The target is a toxin from Pseudomonadota, possibly a single domain of it: MGIGLAECAEAIREGRLLDQLESTNYPGQKIAVVEHNGYAFAVPYVENDEEIFLKTAFPSRKLTRKYLRN

The starting antibody Fv, numbered sequentially along its heavy (H:) and light (L:) chains: VH: QVQLVQSGSELKKPGASVRISCKASGYTFTDYAINWVRQAPGQGLEWMGWIRTYTGKPTYAQAFTGRFVFSLDTSVNTAYLQINSLEAGDTAVYYCARGFLIARYTILYWGQGTLVTVSS VL: QSALTQPPSASGSPGQSVTISCTGTSSYDIDSYYVSWYQQHPGSAPKLIIYEASNRPSGVPDRFSGSKSGNTASLTVSGLQAEDEADYYCSSSKLRKFVVFGGGTKLTVL

Folding the sequences together gives this model.
């Protein structure tokens, strides 16, 4: 069920970025929703014109239901 | 640092073809899609589509699904726009452009533009 | 015609503020879309000045600010300077959707 950050980057390059969301818990933080092996992962990140940093990746049943099982 | 350098202006007759090149430097070419944007003289910006450089898969805006072809040569970090069966209405400046990695829908870097003039 | 409406022109005197609007339609509501603004001087490529409605890239002066409320995004240029005379385009997009540009606004500094 897990995914490494390198796999998240590859998924993004391949077009498996499902959405980009605002964080409800920390203003200004963005969440990338990434598909991997039929499951949705939440990937908190920072991206601006100078840097990009993927912080972590964790599976989400809620996001899987919303984006992949309609 | 990030730089997109396009080929020079073109003067063509109707019915001919043209290929515009866009050479990227200062970043990992296959990490970022290349957008193409058209601007006819005195007109606004018009998104033509993009090509995912990792897969080579193009996506065209509806108006550009016919005579316009996006392609790549990843060995020289170059994207191409080919326009076939040129018409007078194709006279425009054509830009290649690169967005952010995740917010890929926002263009951050632009090439200098290539003027294509179609005249009989 | 674009799904994003901008006024065709705007003007202000040096030192004043000008706001340029960018409004979607009933069928193209930009409330949930990412909006950016581009500045274009004659003969030059566009330059990103605002992204995600209100963020400035490095090197863009803080007299450029952006906001979005409902179906309208706004670009405000305060402390107008002569070099701000340019065309300004809004753009909207959402992941897995096409990118749309507004028709552009010619800003004149009087």
């Amino acid at each position: 069920m897990g995914i490494g950050l390198a796999e998240c980057a590859e998924a993004i390059r391949e077009g498996r970025l499902l959405d980009q969301l605002e964080s409800t818990n920390y203003p200004g933080q963005k969440i990338a929703v990434v598909e991997h092996n039929g499951y949705a992962f939440a990937v908190p990140y920072v991206e601006n014109d100078e840097e990009i940093f993927l912080k972590t990746a964790f599976p989400s049943r809620k996001l899987t239901r919303k984006y992949l099982r309609n | 640092q990030v730089q997109l350098v396009q080929s020079g202006s073109e003067l063509k007759k109707p019915g001919a073809s043209v290929r515009i090149s866009c050479k990227a430097s200062g970043y990992t070419f296959t990490d970022y899609a290349i957008n193409w944007v058209r601007q006819a003289p005195g007109q606004g910006l018009e998104w033509m589509g993009w090509i995912r450089t990792y897969t080579g898969k193009p996506t065209y805006a509806q108006a550009f699904t016919g005579r316009f072809v996006f392609s790549l040569d990843t060995s020289v970090n170059t994207a191409y726009l080919q326009i076939n069966s040129l018409e007078a209405g194709d006279t425009a400046v054509y830009y290649c452009a690169r967005g952010f990695l995740i917010a890929r829908y926002t263009i951050l870097y632009w090439g200098q533009g290539t003027l294509v003039t179609v005249s009989s | 015609q674009s799904a994003l409406t901008q006024p065709p022109s705007a003007s202000g005197s040096p030192g004043q503020s000008v706001t340029i609007s960018c409004t979607g339609t009933s069928s193209y509501d930009i409330d949930s879309y990412y909006v950016s603004w581009y500045q274009q001087h004659p003969g030059s490529a566009p330059k990103l000045i605002i992204y995600e409605a209100s963020n400035r890239p490095s090197g863009v002066p803080d007299r450029f600010s952006g906001s979005k409320s409902g179906n309208t995004a706004s670009l405000t240029v305060s402390g107008l300077q002569a070099e701000d005379e340019a065309d300004y385009y809004c753009s909207s997009s959402k992941l897995r959707k096409f990118v749309v540009f507004g028709g552009g606004t010619k800003l004149t500094v009087l």

Every structure and binding outcome below was predicted by a model, and none was measured.

## Step 1: H:I102 and L:R96

The mutations H:I102→H and L:R96→V scored far below the starting design. H:I102, in CDR-H3, had packed against target residues I12, L17, Y45 and I52 (target residues carry no prefix), while L:R96, in CDR-L3, only grazed the surface. The variant had no reliable pose. Polar histidine may have suited that hydrophobic patch poorly, but neither mutation was tested alone.

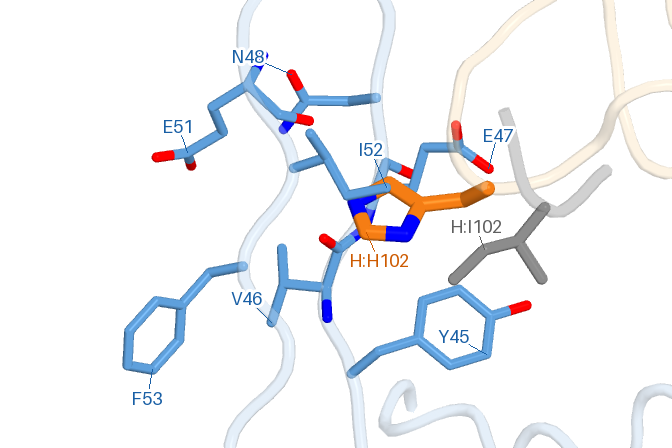
H:I102→H overlaid on the earlier pose near target Y45, E47 and I52, with the old side chain gray, the new one orange and target residues blue. Only one of the repeated predictions is pictured each time, with dashes for its possible hydrogen bonds; the text follows the consensus of the predictions, so the two can differ.

## Step 2: H:T55 and H:T106

H:T55→W with H:T106→R scored above the starting design, and both were carried forward. In CDR-H2, threonine had hardly reached E14, whereas tryptophan hydrogen-bonded to its backbone. H:R106 sat near the like-charged K30, which offered no obvious benefit. L:Y34 traded its hydrogen bond to the Q20 backbone for one to E22, and two other hydrogen bonds were lost, leaving the source of the gain unclear.

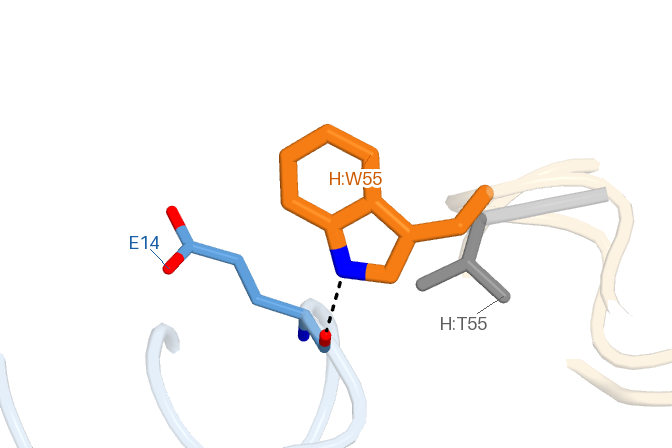
H:T55→W beside target E14, with the old binder overlaid on the new pose.

## Step 3: H:I102, H:L108 and L:R96

Combining H:I102→F, H:L108→K and L:R96→V scored far below the best design so far. No dependable pose emerged. The mutations altered the hydrophobic contact at H:102, the packing of H:L108 on D49, and the hydrogen bond from L:R96 to the L18 backbone. Phenylalanine may have been too bulky, although this variant also shared L:R96→V with step 1.

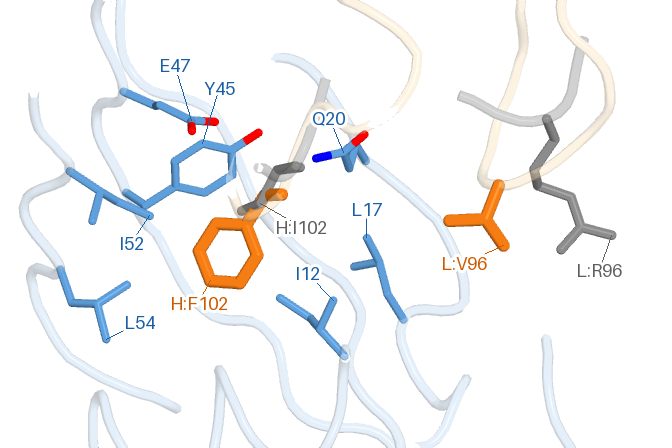
H:I102→F and L:R96→V, shown with target I12, L17, Y45 and I52.

## Step 4: H:L101

On its own, H:L101→F scored above the best design so far and was kept. Leucine had packed on I12 and I52 and made a backbone hydrogen bond to E47. Phenylalanine preserved all of this and also reached the helix residues A9 and R13, suggesting that the ring filled available space. Nearby, H:Y54 regained a hydrogen bond to E10, while H:W55 exchanged its hydrogen bond for packing on E14.

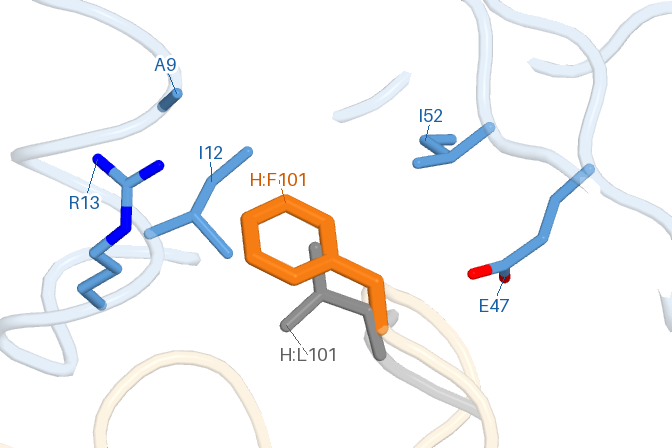
H:L101→F among target A9, I12, R13, E47 and I52.

## Step 5: H:D31 and L:Y34

The pair H:D31→Y and L:Y34→H scored below the best design so far. Tyrosine at H:31, in CDR-H1, still packed on R13 but lacked the charge for aspartate's salt bridge. In CDR-L1, the shorter histidine only brushed Q20, E22 and K30, where tyrosine had packed and hydrogen-bonded to E22. Either loss could explain the drop.

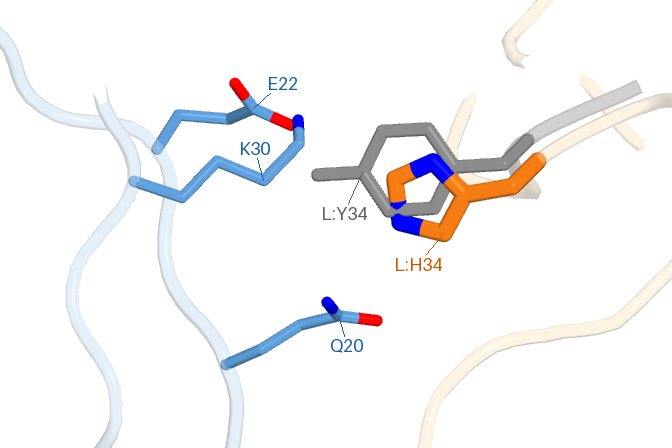
L:Y34→H beside target Q20, E22 and K30.

## Step 6: H:R52, H:W55 and L:L95

Together, H:R52→Y, H:W55→T and L:L95→V scored above the best design so far, and all three were carried forward. H:Y52 packed on G15 as arginine had, and the restored H:T55 still touched E14, so tryptophan appeared dispensable. L:V95 lost leucine's backbone hydrogen bond to Q20 but added L18 to its packing on L17, D19 and Q20. H:I102 also reached Q20. The fit may have become closer, though no single mutation could be credited.

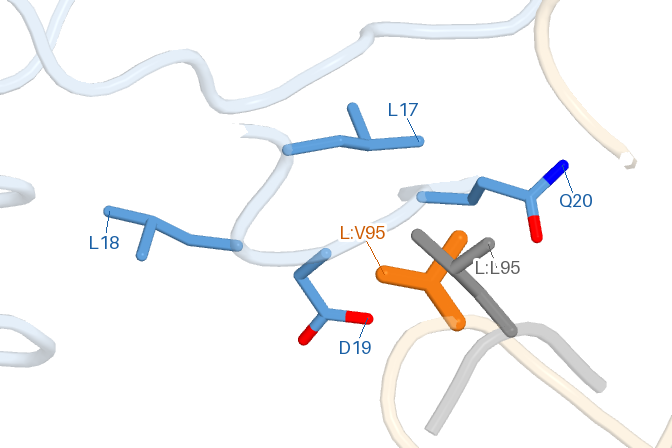
L:L95→V against target L17, L18, D19 and Q20.

## Step 7: H:F101

H:F101→Y scored about level with the best design so far and was not kept. Tyrosine added a hydrogen bond to the A9 backbone and retained I12, I52 and the backbone bond to E47, but no longer packed on A9 or R13. The polar gain may have offset the lost packing.

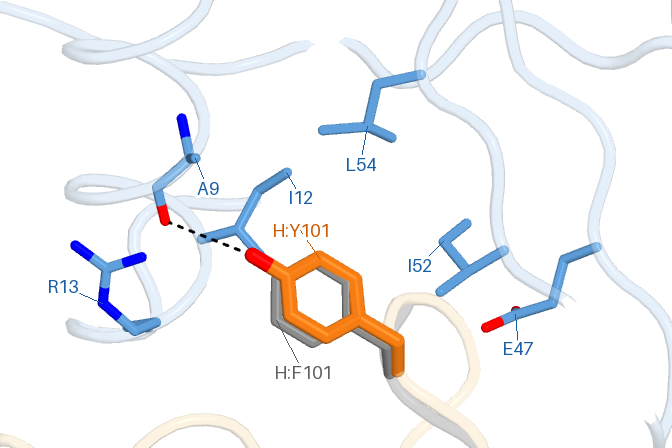
H:F101→Y among target A9, I12, R13, E47 and I52.

## Step 8: H:I102 and H:L108

With H:I102→P and H:L108→A, the design scored far below the best so far. The model could not place it confidently. Proline has no backbone NH to donate, so it probably disrupted the pairing of H:102 with E47 as well as its hydrophobic packing. Alanine also removed most of the side chain that had rested on D49.

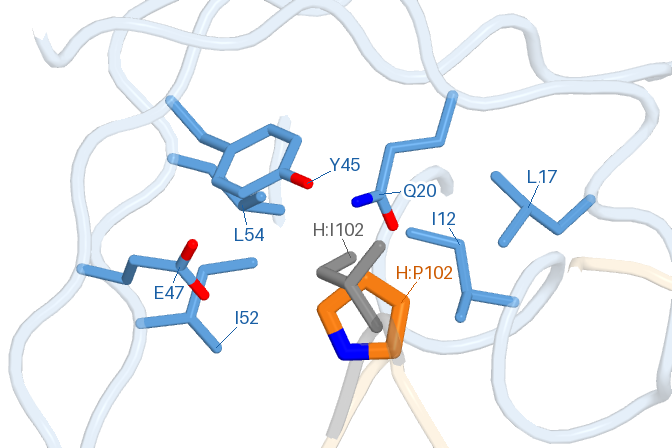
H:I102→P near target I12, Y45, E47 and I52.

## Step 9: H:Y32, H:Y105 and L:S58

A variant carrying H:Y32→H, H:Y105→T and L:S58→A scored far below the best design so far. H:32 stayed peripheral, but H:T105 lost tyrosine's packing and hydrogen bond with Q20, and L:A58, in CDR-L2, lost serine's hydrogen bonds to D49 and E50. H:F101 and H:I102 also gave up their backbone bonds to E47, suggesting that CDR-H3 had shifted. A new salt bridge from H:R98 to E50 did not compensate.

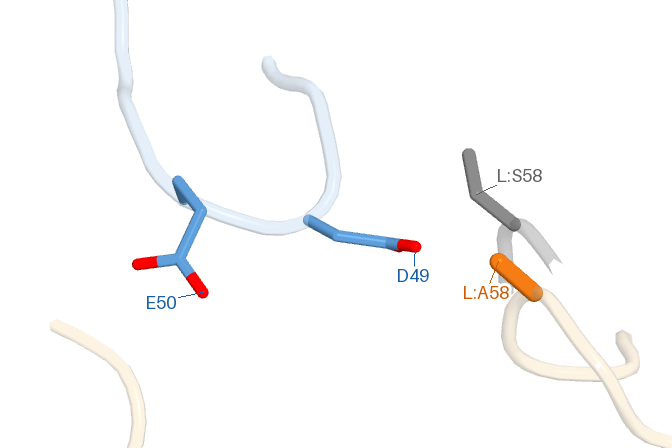
L:S58→A beside target D49 and E50.

## Step 10: H:Y54 and H:F101

H:Y54→P plus H:F101→P scored far below the best design so far. The pose became uncertain. Both rings had lain against the target helix, H:Y54 on E10, R13 and E14, and H:F101 on A9, I12 and R13. Prolines probably sacrificed that packing, constrained both loops and disturbed the backbone bond from H:101 to E47.

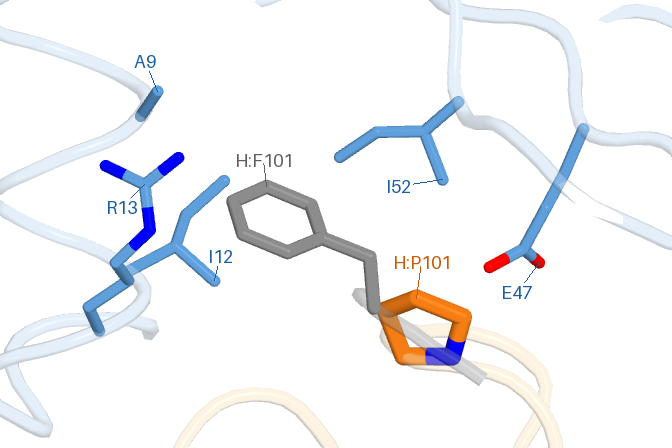
H:F101→P near target A9, I12, R13, E47 and I52.

## Step 11: L:S58 and L:R96

The light-chain mutations L:S58→T and L:R96→F scored below the best design so far. Threonine kept serine's hydrogen bonds to D49 and E50, and phenylalanine packed on D19 as well as L18, so the local contacts did not explain the decline. Packing lost elsewhere may have mattered: H:F101 on I52, H:Y105 on Q20 and L:V95 on L18.

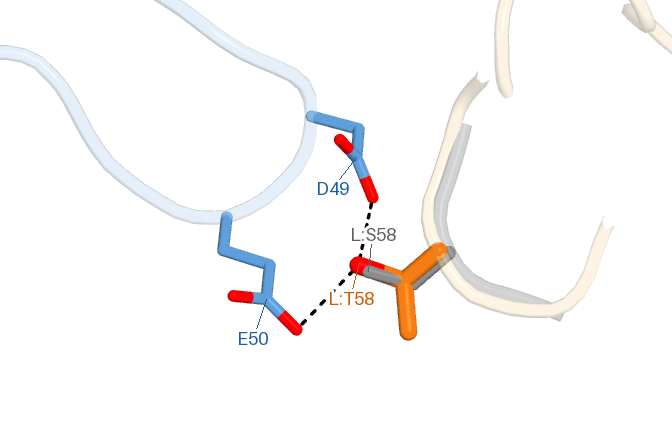
L:S58→T beside target D49 and E50.

## Step 12: H:D31, H:L108 and L:K94

H:D31→N, H:L108→K and L:K94→P together scored far below the best design so far. Neutral asparagine reduced the R13 salt bridge to a hydrogen bond, while H:K108 formed a new salt bridge with D49. L:K94 had scarcely touched Q20, but proline could have reshaped CDR-L3. H:F101 also lost its packing on I52, and H:I102 on E47. The added charge pair did not outweigh the other changes.

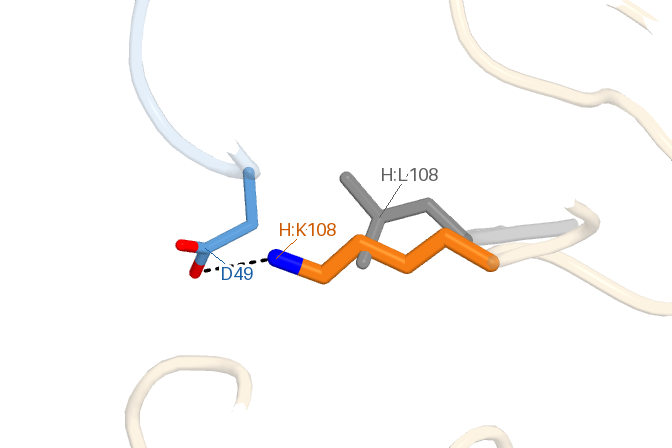
H:L108→K beside target D49.

## Step 13: H:Y32, H:T55 and L:V95

Introducing H:Y32→R, H:T55→A and L:V95→I gave a design that scored below the best so far. H:R32 made no stable contact where tyrosine had grazed I52, and H:A55 still touched E14. The larger L:I95 lost L18, while H:I102 lost Q20 and I52. Valine may have fitted this strand better, though the accompanying mutations left that uncertain.

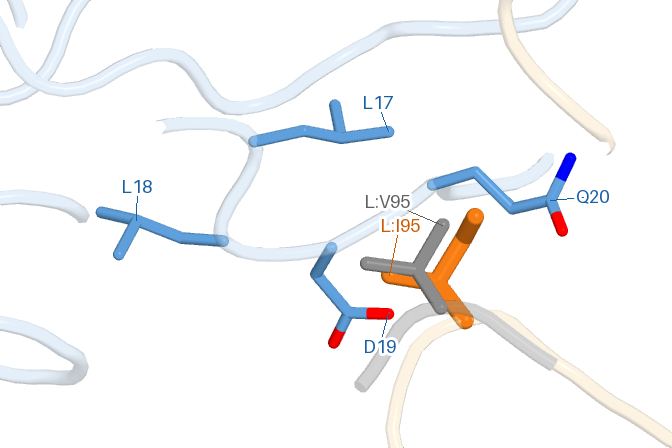
L:V95→I against target L17, L18, D19 and Q20.

## Step 14: H:F100, L:R56 and L:S58

H:F100→L, L:R56→Y and L:S58→G scored much the same as the best design so far and were not retained. H:L100 kept E47 but lost N48 and D49, L:Y56 lost a marginal contact with D49, and L:G58 kept only its backbone bond to D49. Contacts with this acidic loop seemed partly expendable, or were offset by H:I102 reaching L17 and L:R96 bonding to the L18 backbone.

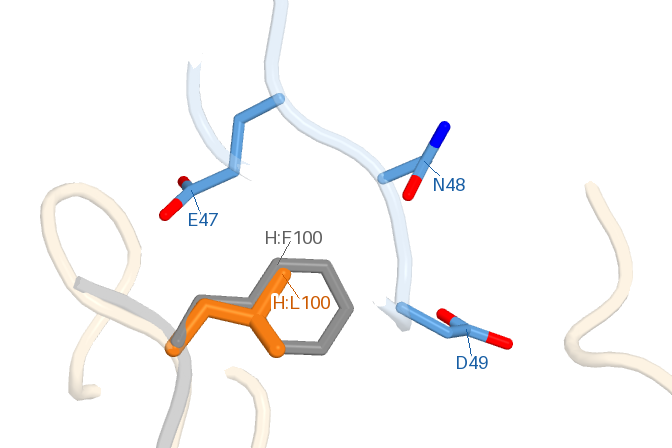
H:F100→L beside target E47, N48 and D49.

## Step 15: H:F100

The single mutation H:F100→W scored far below the best design so far. Phenylalanine had packed on E47, N48 and D49, whereas tryptophan lay on D49 and E50. H:F101 and H:I102 lost their backbone bonds to E47, although H:R106 gained a salt bridge to it. Since leucine had been tolerated in step 14, excess bulk probably pushed CDR-H3 out of position.

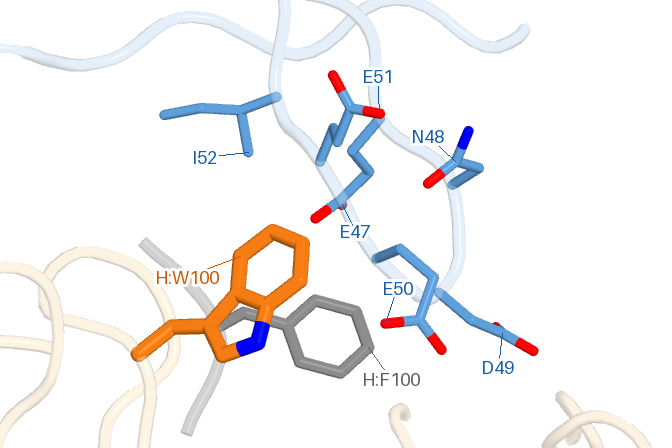
H:F100→W along target residues E47 to I52.

## What the predictions favor

The best design came from step 6 and carried H:R52→Y, H:L101→F, H:T106→R and L:L95→V. It scored far above the start, with a confidently predicted interface.

Its sequence: VH: QVQLVQSGSELKKPGASVRISCKASGYTFTDYAINWVRQAPGQGLEWMGWIYTYTGKPTYAQAFTGRFVFSLDTSVNTAYLQINSLEAGDTAVYYCARGFFIARYRILYWGQGTLVTVSS VL: QSALTQPPSASGSPGQSVTISCTGTSSYDIDSYYVSWYQQHPGSAPKLIIYEASNRPSGVPDRFSGSKSGNTASLTVSGLQAEDEADYYCSSSKVRKFVVFGGGTKLTVL

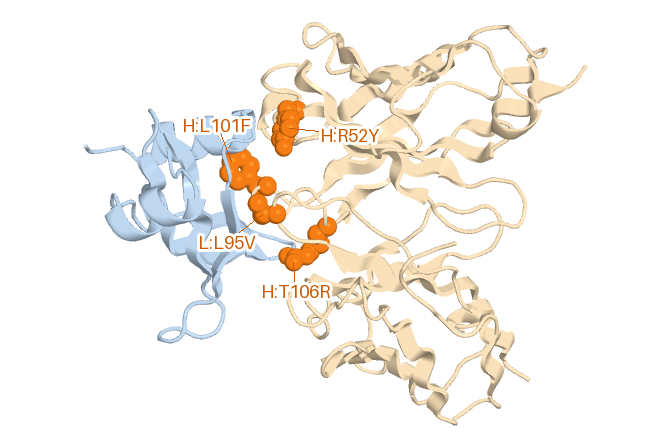
The final complex, with the target pale blue, the binder pale orange and side chains that differ from the start as orange spheres.

The predictions favor a CDR-H3 whose backbone at H:101 to H:103 hydrogen-bonds to target E47. H:101 suits an aromatic ring against I12 and I52, the only gain isolated by a single mutation. H:102 appears to suit isoleucine against I12, Y45 and I52, although it was never changed alone. H:100 suits phenylalanine and may tolerate leucine.

Around this core, the favored design has an acid at H:31 for R13, tyrosine at H:54 against the helix, and tyrosines at H:105 and L:34 near Q20 and E22. Compact valine at L:95 covers L17 to Q20, L:E52 pairs with K30, and a small residue at L:58 meets D49. The predictions argue against tryptophan at H:100, prolines in the contacting loops, and new salt bridges that come at the expense of core packing or the backbone bonds to E47.